# Shaping a minibinder for adenosylcobinamide kinase

The target is adenosylcobinamide kinase/adenosylcobinamide-phosphate guanylyltransferase from Alkalicoccus, possibly a single domain of it.

Target sequence: MHVVIGGAFAGKRAYIKELYPEAVWIEPGSNIHNTTARKIVITGIESWLRQGYGYKDFWNWLTQAGEKSNVILIIEEMGQGIVPIDKEERRLRDENGWISQRAVKEAAVVDYIWHGLAQRWKEE

Starting binder, 64 residues: SKEEIIEELRKFLEKQGTLDENFMAKLKERILSMSEEEAEALAEELMRKIREAMKYYGLPPLNN

Modelled complex:
């Protein structure tokens, strides 16, 4: 799994499109049975969490997706060290954090995109 | 100077064990295209981000 982390406008999508022009872009919970692509890019984790899903739902789906395709995972940086007052925003920060930390731990490759520049943080 | 900033960044990335010559070349071009004040702010932001992220994600710690 290749994890790509960065802020909303850091340039993650352009970086991934350059590396994996053949990859199919899907969102969490998509019907994997309709996908035959060897490489998939997973985007839209924040939007999917806002629908009421969580870390366990994501990881169960991701495990199935990873059995059929090579996964590239886009992670939005959330929570700049400030704890949200709103309960739902706090939940989103926590769920995204659990997804992100496990993803980095399990990934073979981790890149950080910052100001349009990609830095390799992990390579196994 | 910008050259000193570039060298400081190179040493930081080497100490981290994460020096990538392609990244360094692009970073150098970016720094040379901006003011020294802007370059210093950019360098400080990058070093802070790497330290924080390495701790947060449990990646290898900085060398002493």
């Amino acid at each position: 799994m290749h994890v790509v982390i960065g802020g909303a406008f850091a340039g993650k999508r352009a970086y991934i499109k350059e590396l994996y022009p053949e990859a199919v872009w899907i969102e969490p919970g998509s019907n994997i049975h309709n996908t035959t692509a060897r490489k998939i890019v997973i985007t839209g984790i924040e939007s999917w969490l806002r629908q009421g899903y969580g870390y366990k739902d994501f990881w169960n789906w991701l495990t199935q997706a990873g059995e059929k395709s090579n996964v590239i995972l886009i992670i939005e940086e959330m929570g700049q060290g400030i704890v949200p007052i709103d309960k739902e925003e706090r939940r989103l920060r926590d769920e995204n954090g659990w997804i992100s930390q496990r993803a980095v731990k399990e990934a073979a490759v981790v890149d950080y995109i910052w100001h349009g520049l990609a830095q390799r943080w992990k390579e196994e | 100077s910008k050259e000193e900033i570039i060298e400081e960044l190179r040493k930081f990335l080497e100490k981290q064990g994460t020096l990538d010559e392609n990244f360094m070349a692009k970073l150098k071009e970016r720094i040379l295209s901006m003011s020294e004040e802007e370059a210093e702010a950019l360098a400080e932001e990058l070093m802070r981000k790497i330290r924080e992220a390495m701790k947060y994600y449990g990646l290898p710690p900085l060398n002493n």

The target's site includes strand residues Y112, W114 and L117 through K122, loop residues E77 and H115, and a helix bearing Q101 and V104. The binder's second helix lies against target L117, while its third runs from target W114 past W121 to Q101.

All structures and binding effects here are computed, and none is an experimental result. Each step mutates the parent, the best design so far.

## 1. R30→D + L42→F

The pair underperforms the parent in silico. Binder R30 hydrogen-bonds to the backbone of target H115 and packs on L117, whereas the shorter, acidic D30 makes no lasting contact. F42 keeps target W114 but loses H115, and binder K49's salt bridge to target E77 disappears. Neither mutation can be blamed individually.

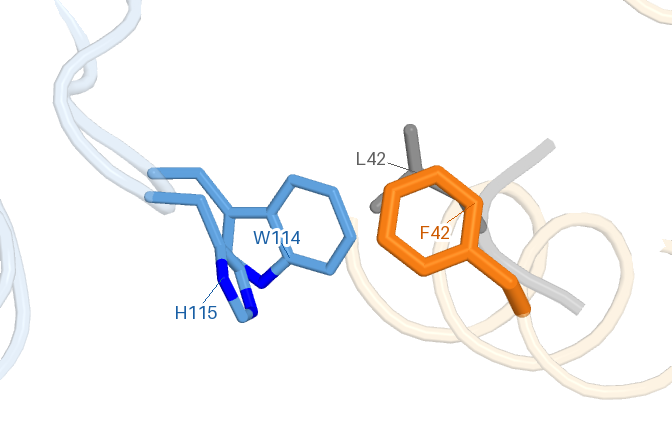
L42→F beside target W114 and H115, with the old side chain gray, the new one orange and target residues blue. Throughout, dashed lines are the polar contacts of just the one model drawn; the text follows the consensus of the predictions, so the two can differ.

## 2. K49→H + M54→R

Computed binding holds level. In the binder's third helix, H49 trades the salt bridge with target E77 for hydrogen bonds to E77 and Y112, and R54 reaches target W121. Binder E45 loses its hydrogen bond to W114, so gains and losses may cancel. The parent stays.

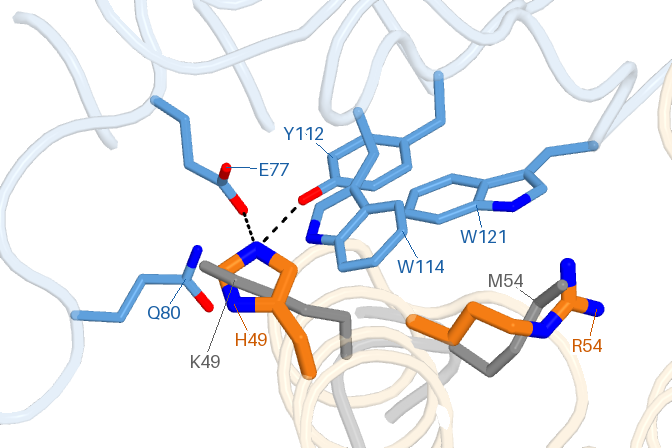
K49→H + M54→R with target E77, Y112, W114 and W121.

## 3. Y56→F

The model finds binding about as likely as before, and the parent stands. The binder's hydrogen bond to target Q101 comes from the backbone here, so it survives removal of the hydroxyl. The ring still packs on Q101 and adds G97.

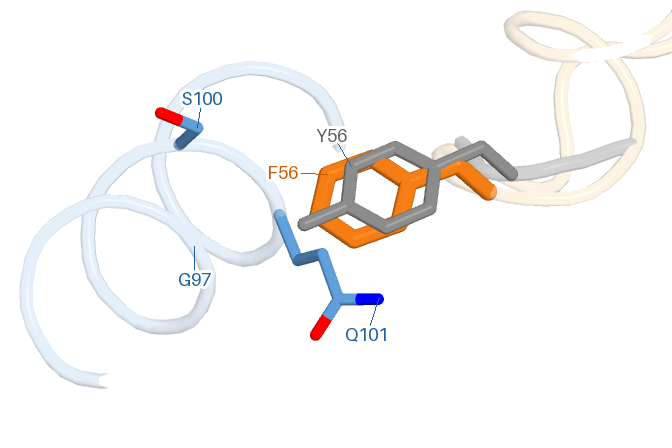
Y56→F near target G97, S100 and Q101.

## 4. E45→M

No change in affinity is expected, and the mutation is dropped. Methionine preserves the packing on target W114 but gives up glutamate's hydrogen bond, which suggests that this bond is dispensable.

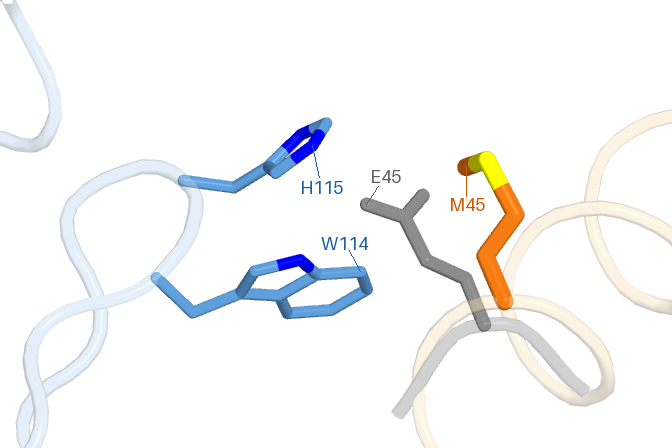
E45→M beside target W114 and H115.

## 5. M54→L

This variant ties with the parent in silico and is set aside. Neither side chain makes steady contact with the target from this spot on the third helix.

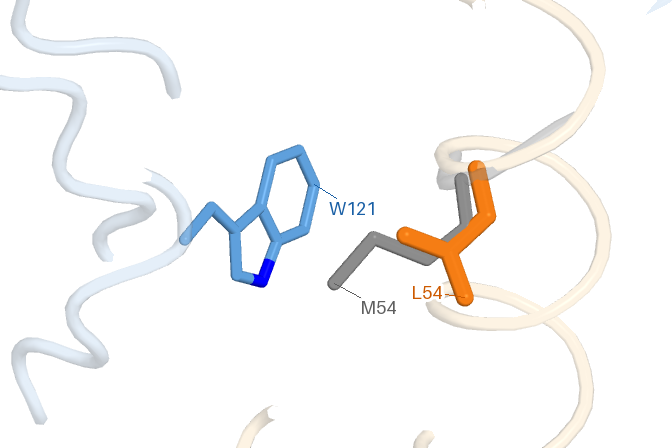
M54→L near target W121.

## 6. L42→E

Predicted stability is essentially unchanged, so the parent remains. E42 still packs on target W114 but loses H115, while binder L27 gains W114 and E45 leaves it. Tolerance of a charge at 42 hints that R30→D was the costlier part of step 1.

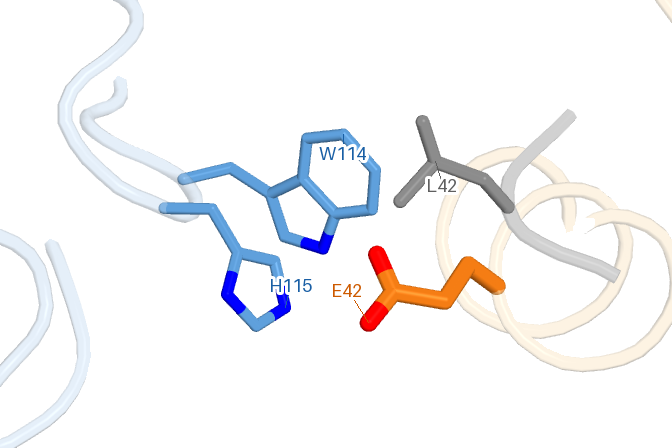
L42→E beside target W114 and H115.

## 7. T18→V + A53→L

Together these are expected to enhance affinity, and the variant becomes the parent. In the binder's loop, V18 exchanges threonine's hydrogen bond to target Q119 for packing on Q119 and W121. In the third helix, A53 touches only W121, whereas L53 also reaches target E77 and Y112. Both add nonpolar surface around the tryptophan, a plausible source of the joint gain.

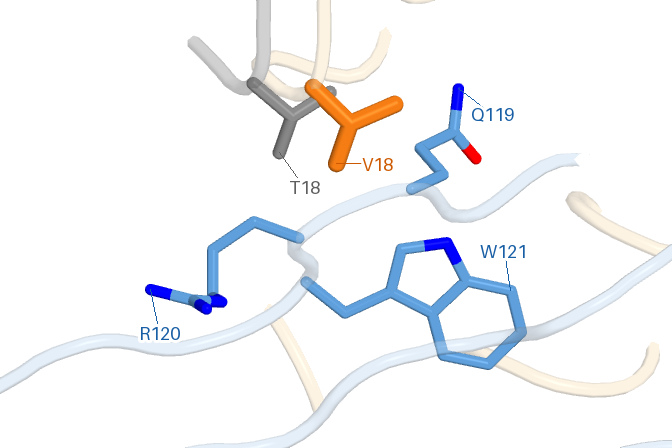
T18→V with target Q119, R120 and W121.

## 8. Y56→F

On the new parent, computed binding again stays level. F56 retains its packing and backbone hydrogen bond to target Q101 and now touches M78. The hydroxyl appears unimportant in both backgrounds, and tyrosine stays.

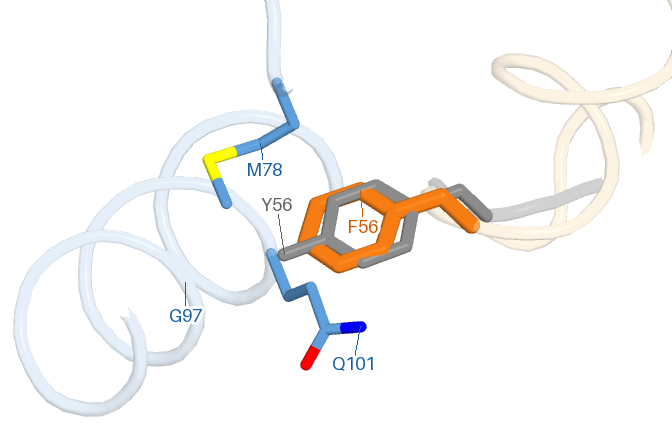
Y56→F near target M78, G97 and Q101.

## 9. M54→L

This time the mutation is predicted to stabilize the complex, and it is carried forward. Unlike in step 5, M54 already packs on target W121, as does its replacement. Binder I50 gains Y112 and W121, and binder D20 gains a hydrogen bond to the backbone of target R120, though V18 stops packing on Q119. Leucine may help only once its neighbours bring this position against the tryptophan.

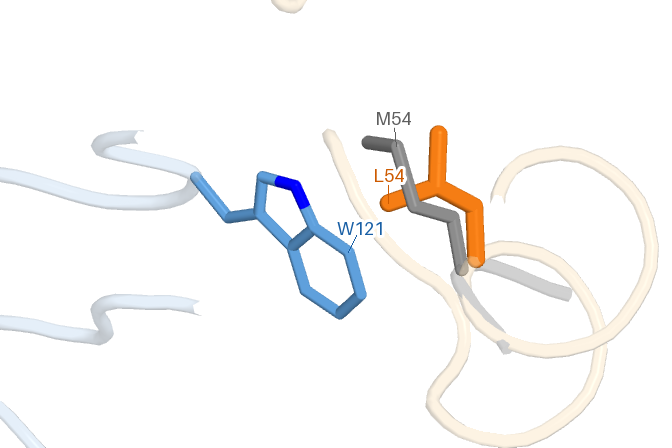
M54→L with target W121.

## 10. L53→D

Computed binding goes down, and leucine is retained. Aspartate still touches target W121 but loses the packing on Y112 and E77, placing its negative charge close to that of E77. Repulsion and lost nonpolar contact probably both contribute.

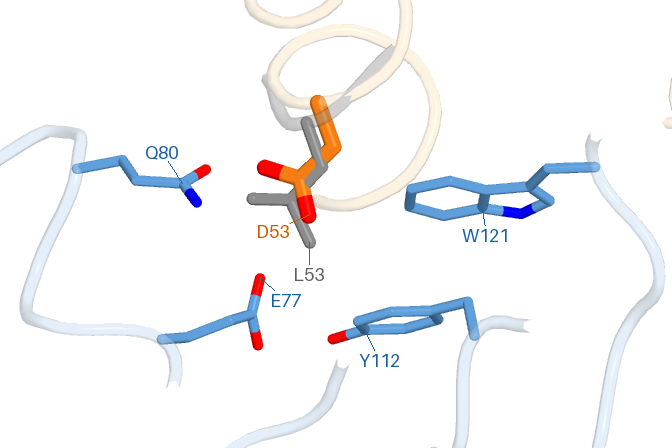
L53→D among target E77, Q80, Y112 and W121.

## 11. Y57→R

By the model, this variant is far less likely to bind, and it is rejected. Binder Y57 packs among target I5, S100, Q101, V104 and W121. With arginine, the binder cannot be placed reliably, so its new contacts are unknown. A flexible, charged chain is presumably a poor substitute for a ring in this largely nonpolar spot.

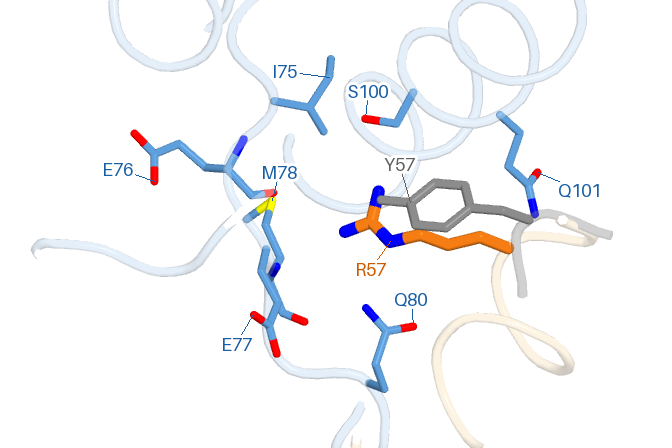
Y57→R laid onto the parent's pose, with target residues including I75, S100 and Q101.

## 12. D20→P + L53→I

The pair underperforms badly in silico, leaving the binding arrangement uncertain and the parent in place. Proline removes the loop aspartate that bonds to target R120 and restricts the backbone. Isoleucine branches earlier than leucine and might fit less well among target E77, Y112 and W121. Either could be responsible.

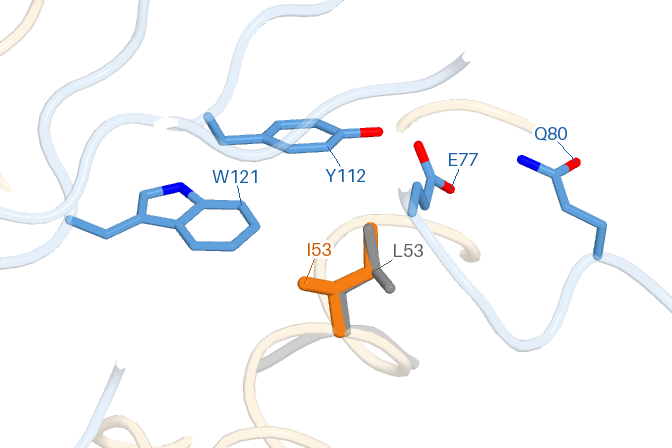
L53→I among target E77, Q80, Y112 and W121.

## 13. V18→T

Restoring threonine is expected to reduce affinity sharply, so valine stays. V18 packs on target W121 and makes a backbone hydrogen bond to Q119, while T18 only grazes Q119 and R120. Binder D20's bond to R120 also vanishes. Since the two side chains are nearly the same shape, valine's nonpolar character seems to be what seats the loop in this parent.

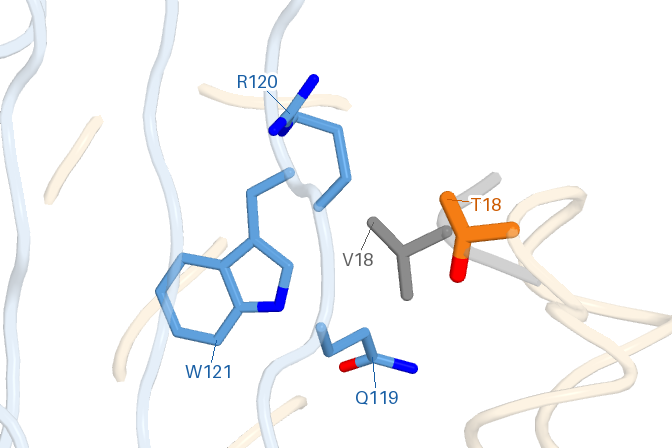
V18→T with target Q119, R120 and W121.

## 14. I50→T

The mutant outperforms the parent in silico and replaces it. Binder I50 packs on target Y112 and W121, yet the smaller, more polar T50 has no persistent target contact, and binder K49 stops packing on W114. The contacts do not explain the gain.

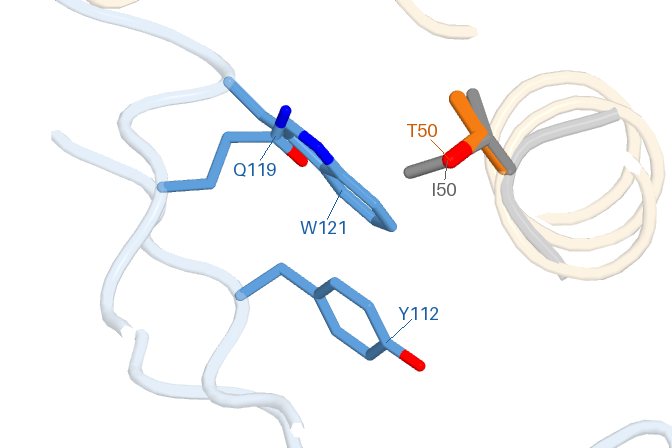
I50→T near target Y112, Q119 and W121.

## 15. D20→A + L27→E

These mutations are predicted to destabilize the complex greatly and are discarded. A20 loses the bond to target R120, and E27, on the second helix, touches target H115 in place of L117. The binder shifts, with T50 gaining contacts but V18 leaving W121. Both the freed loop and the charge at a nonpolar contact are possible causes.

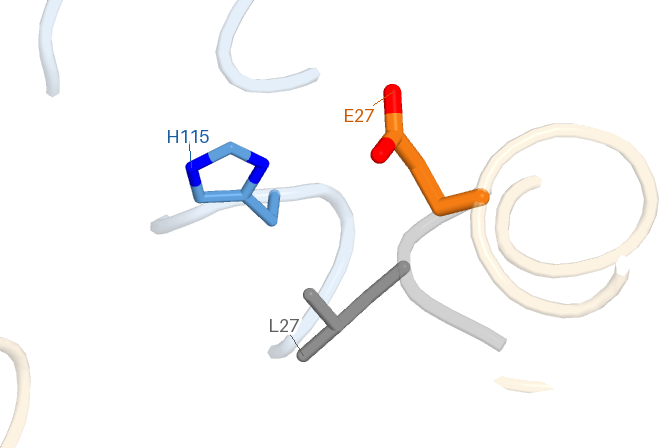
L27→E near target H115, with the old binder laid onto the new pose.

## 16. F23→S + L46→V

Computed binding falls steeply, and the parent is kept. Binder F23 covers target L117, A118 and Q119, whereas serine offers just a hydrogen bond to the A118 backbone. V46 still packs on target W114. Binder K26 and L27 leave L117, and D20 loses its hydrogen bond. Removal of the ring is the likelier cause, though it is not tested alone.

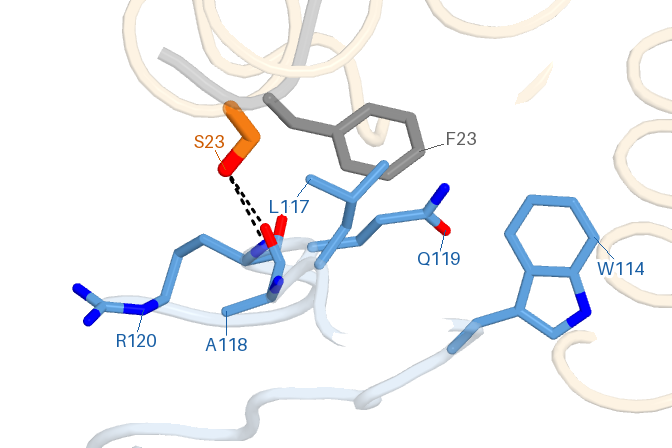
F23→S with target W114 and L117 through R120.

## 17. E8→R + L13→F

The pair performs much like the parent in silico and is not adopted. Both lie in the binder's first helix, where position 8 has no steady target contact with either charge. F13 packs on target Q119, which leucine only brushes, but binder E45 loses its hold on W114 and H115, perhaps offsetting this.

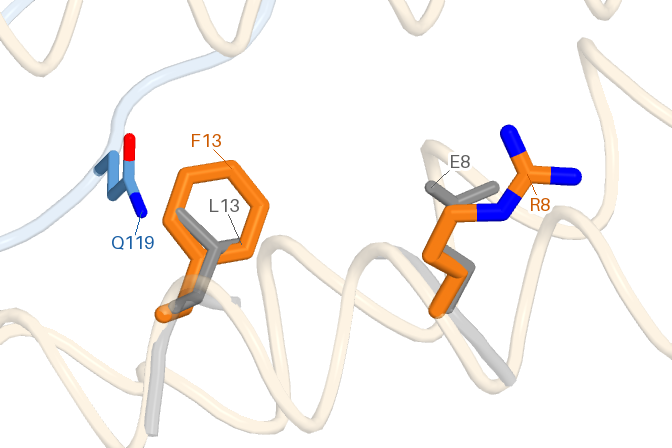
L13→F + E8→R with target Q119.

## 18. D20→E

The model makes binding far less likely, so aspartate remains. Glutamate keeps the charge but loses the hydrogen bond to the target R120 backbone, and binder K26 leaves L117. One extra methylene apparently spoils the geometry, and the poor predictions in steps 12 and 15 are consistent with a need for aspartate.

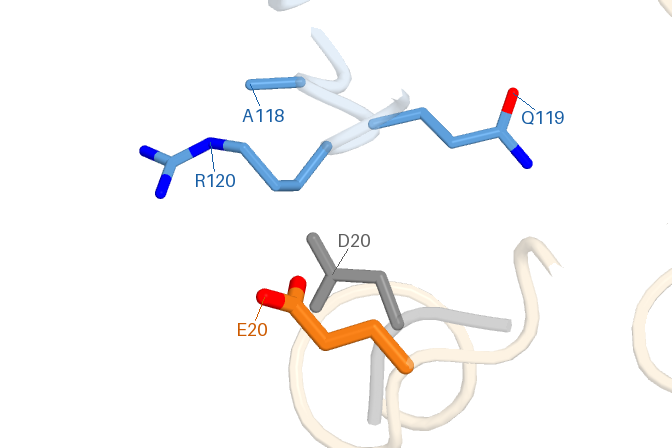
D20→E beside target A118, Q119 and R120.

## The resulting design

The best design comes from step 14 and carries T18→V + I50→T + A53→L + M54→L. It far outperforms the starting binder in silico, with a confidently predicted interface.

Final binder: SKEEIIEELRKFLEKQGVLDENFMAKLKERILSMSEEEAEALAEELMRKTRELLKYYGLPPLNN

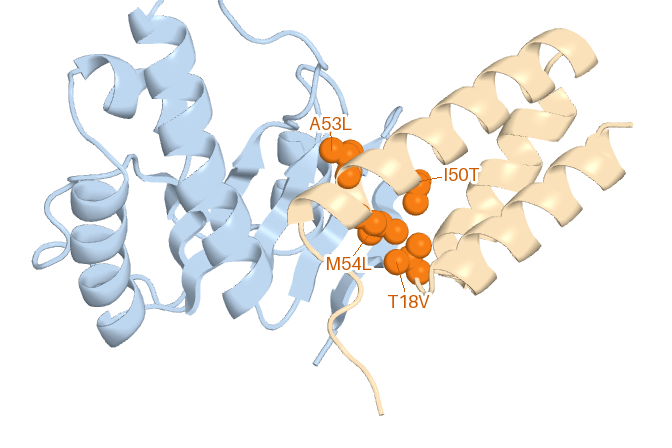
The final complex, with the target pale blue, the binder pale orange and side chains that differ from the start as orange spheres.

## What this target wants

The predictions favor nonpolar side chains around target W121, supplied by binder V18, L53 and L54, with L59 alongside. They also favor the ring of Y57 against target I5, Q101 and V104, and aspartate at binder 20 to reach the R120 backbone. Threonine is preferred to isoleucine at 50, for reasons that remain unclear.

On the second helix, the model supports keeping F23, L27 and R30 over target L117, although each is changed only in a pair. Binder L42, E45 and L46 cover target W114, and K49 pairs with E77. Positions 42, 45 and 56 tolerate the single substitutions tried.

The computed results argue against an acid at binder 53 beside target E77, arginine at 57, threonine at 18 once the surrounding packing is in place, and even a conservative lengthening of D20.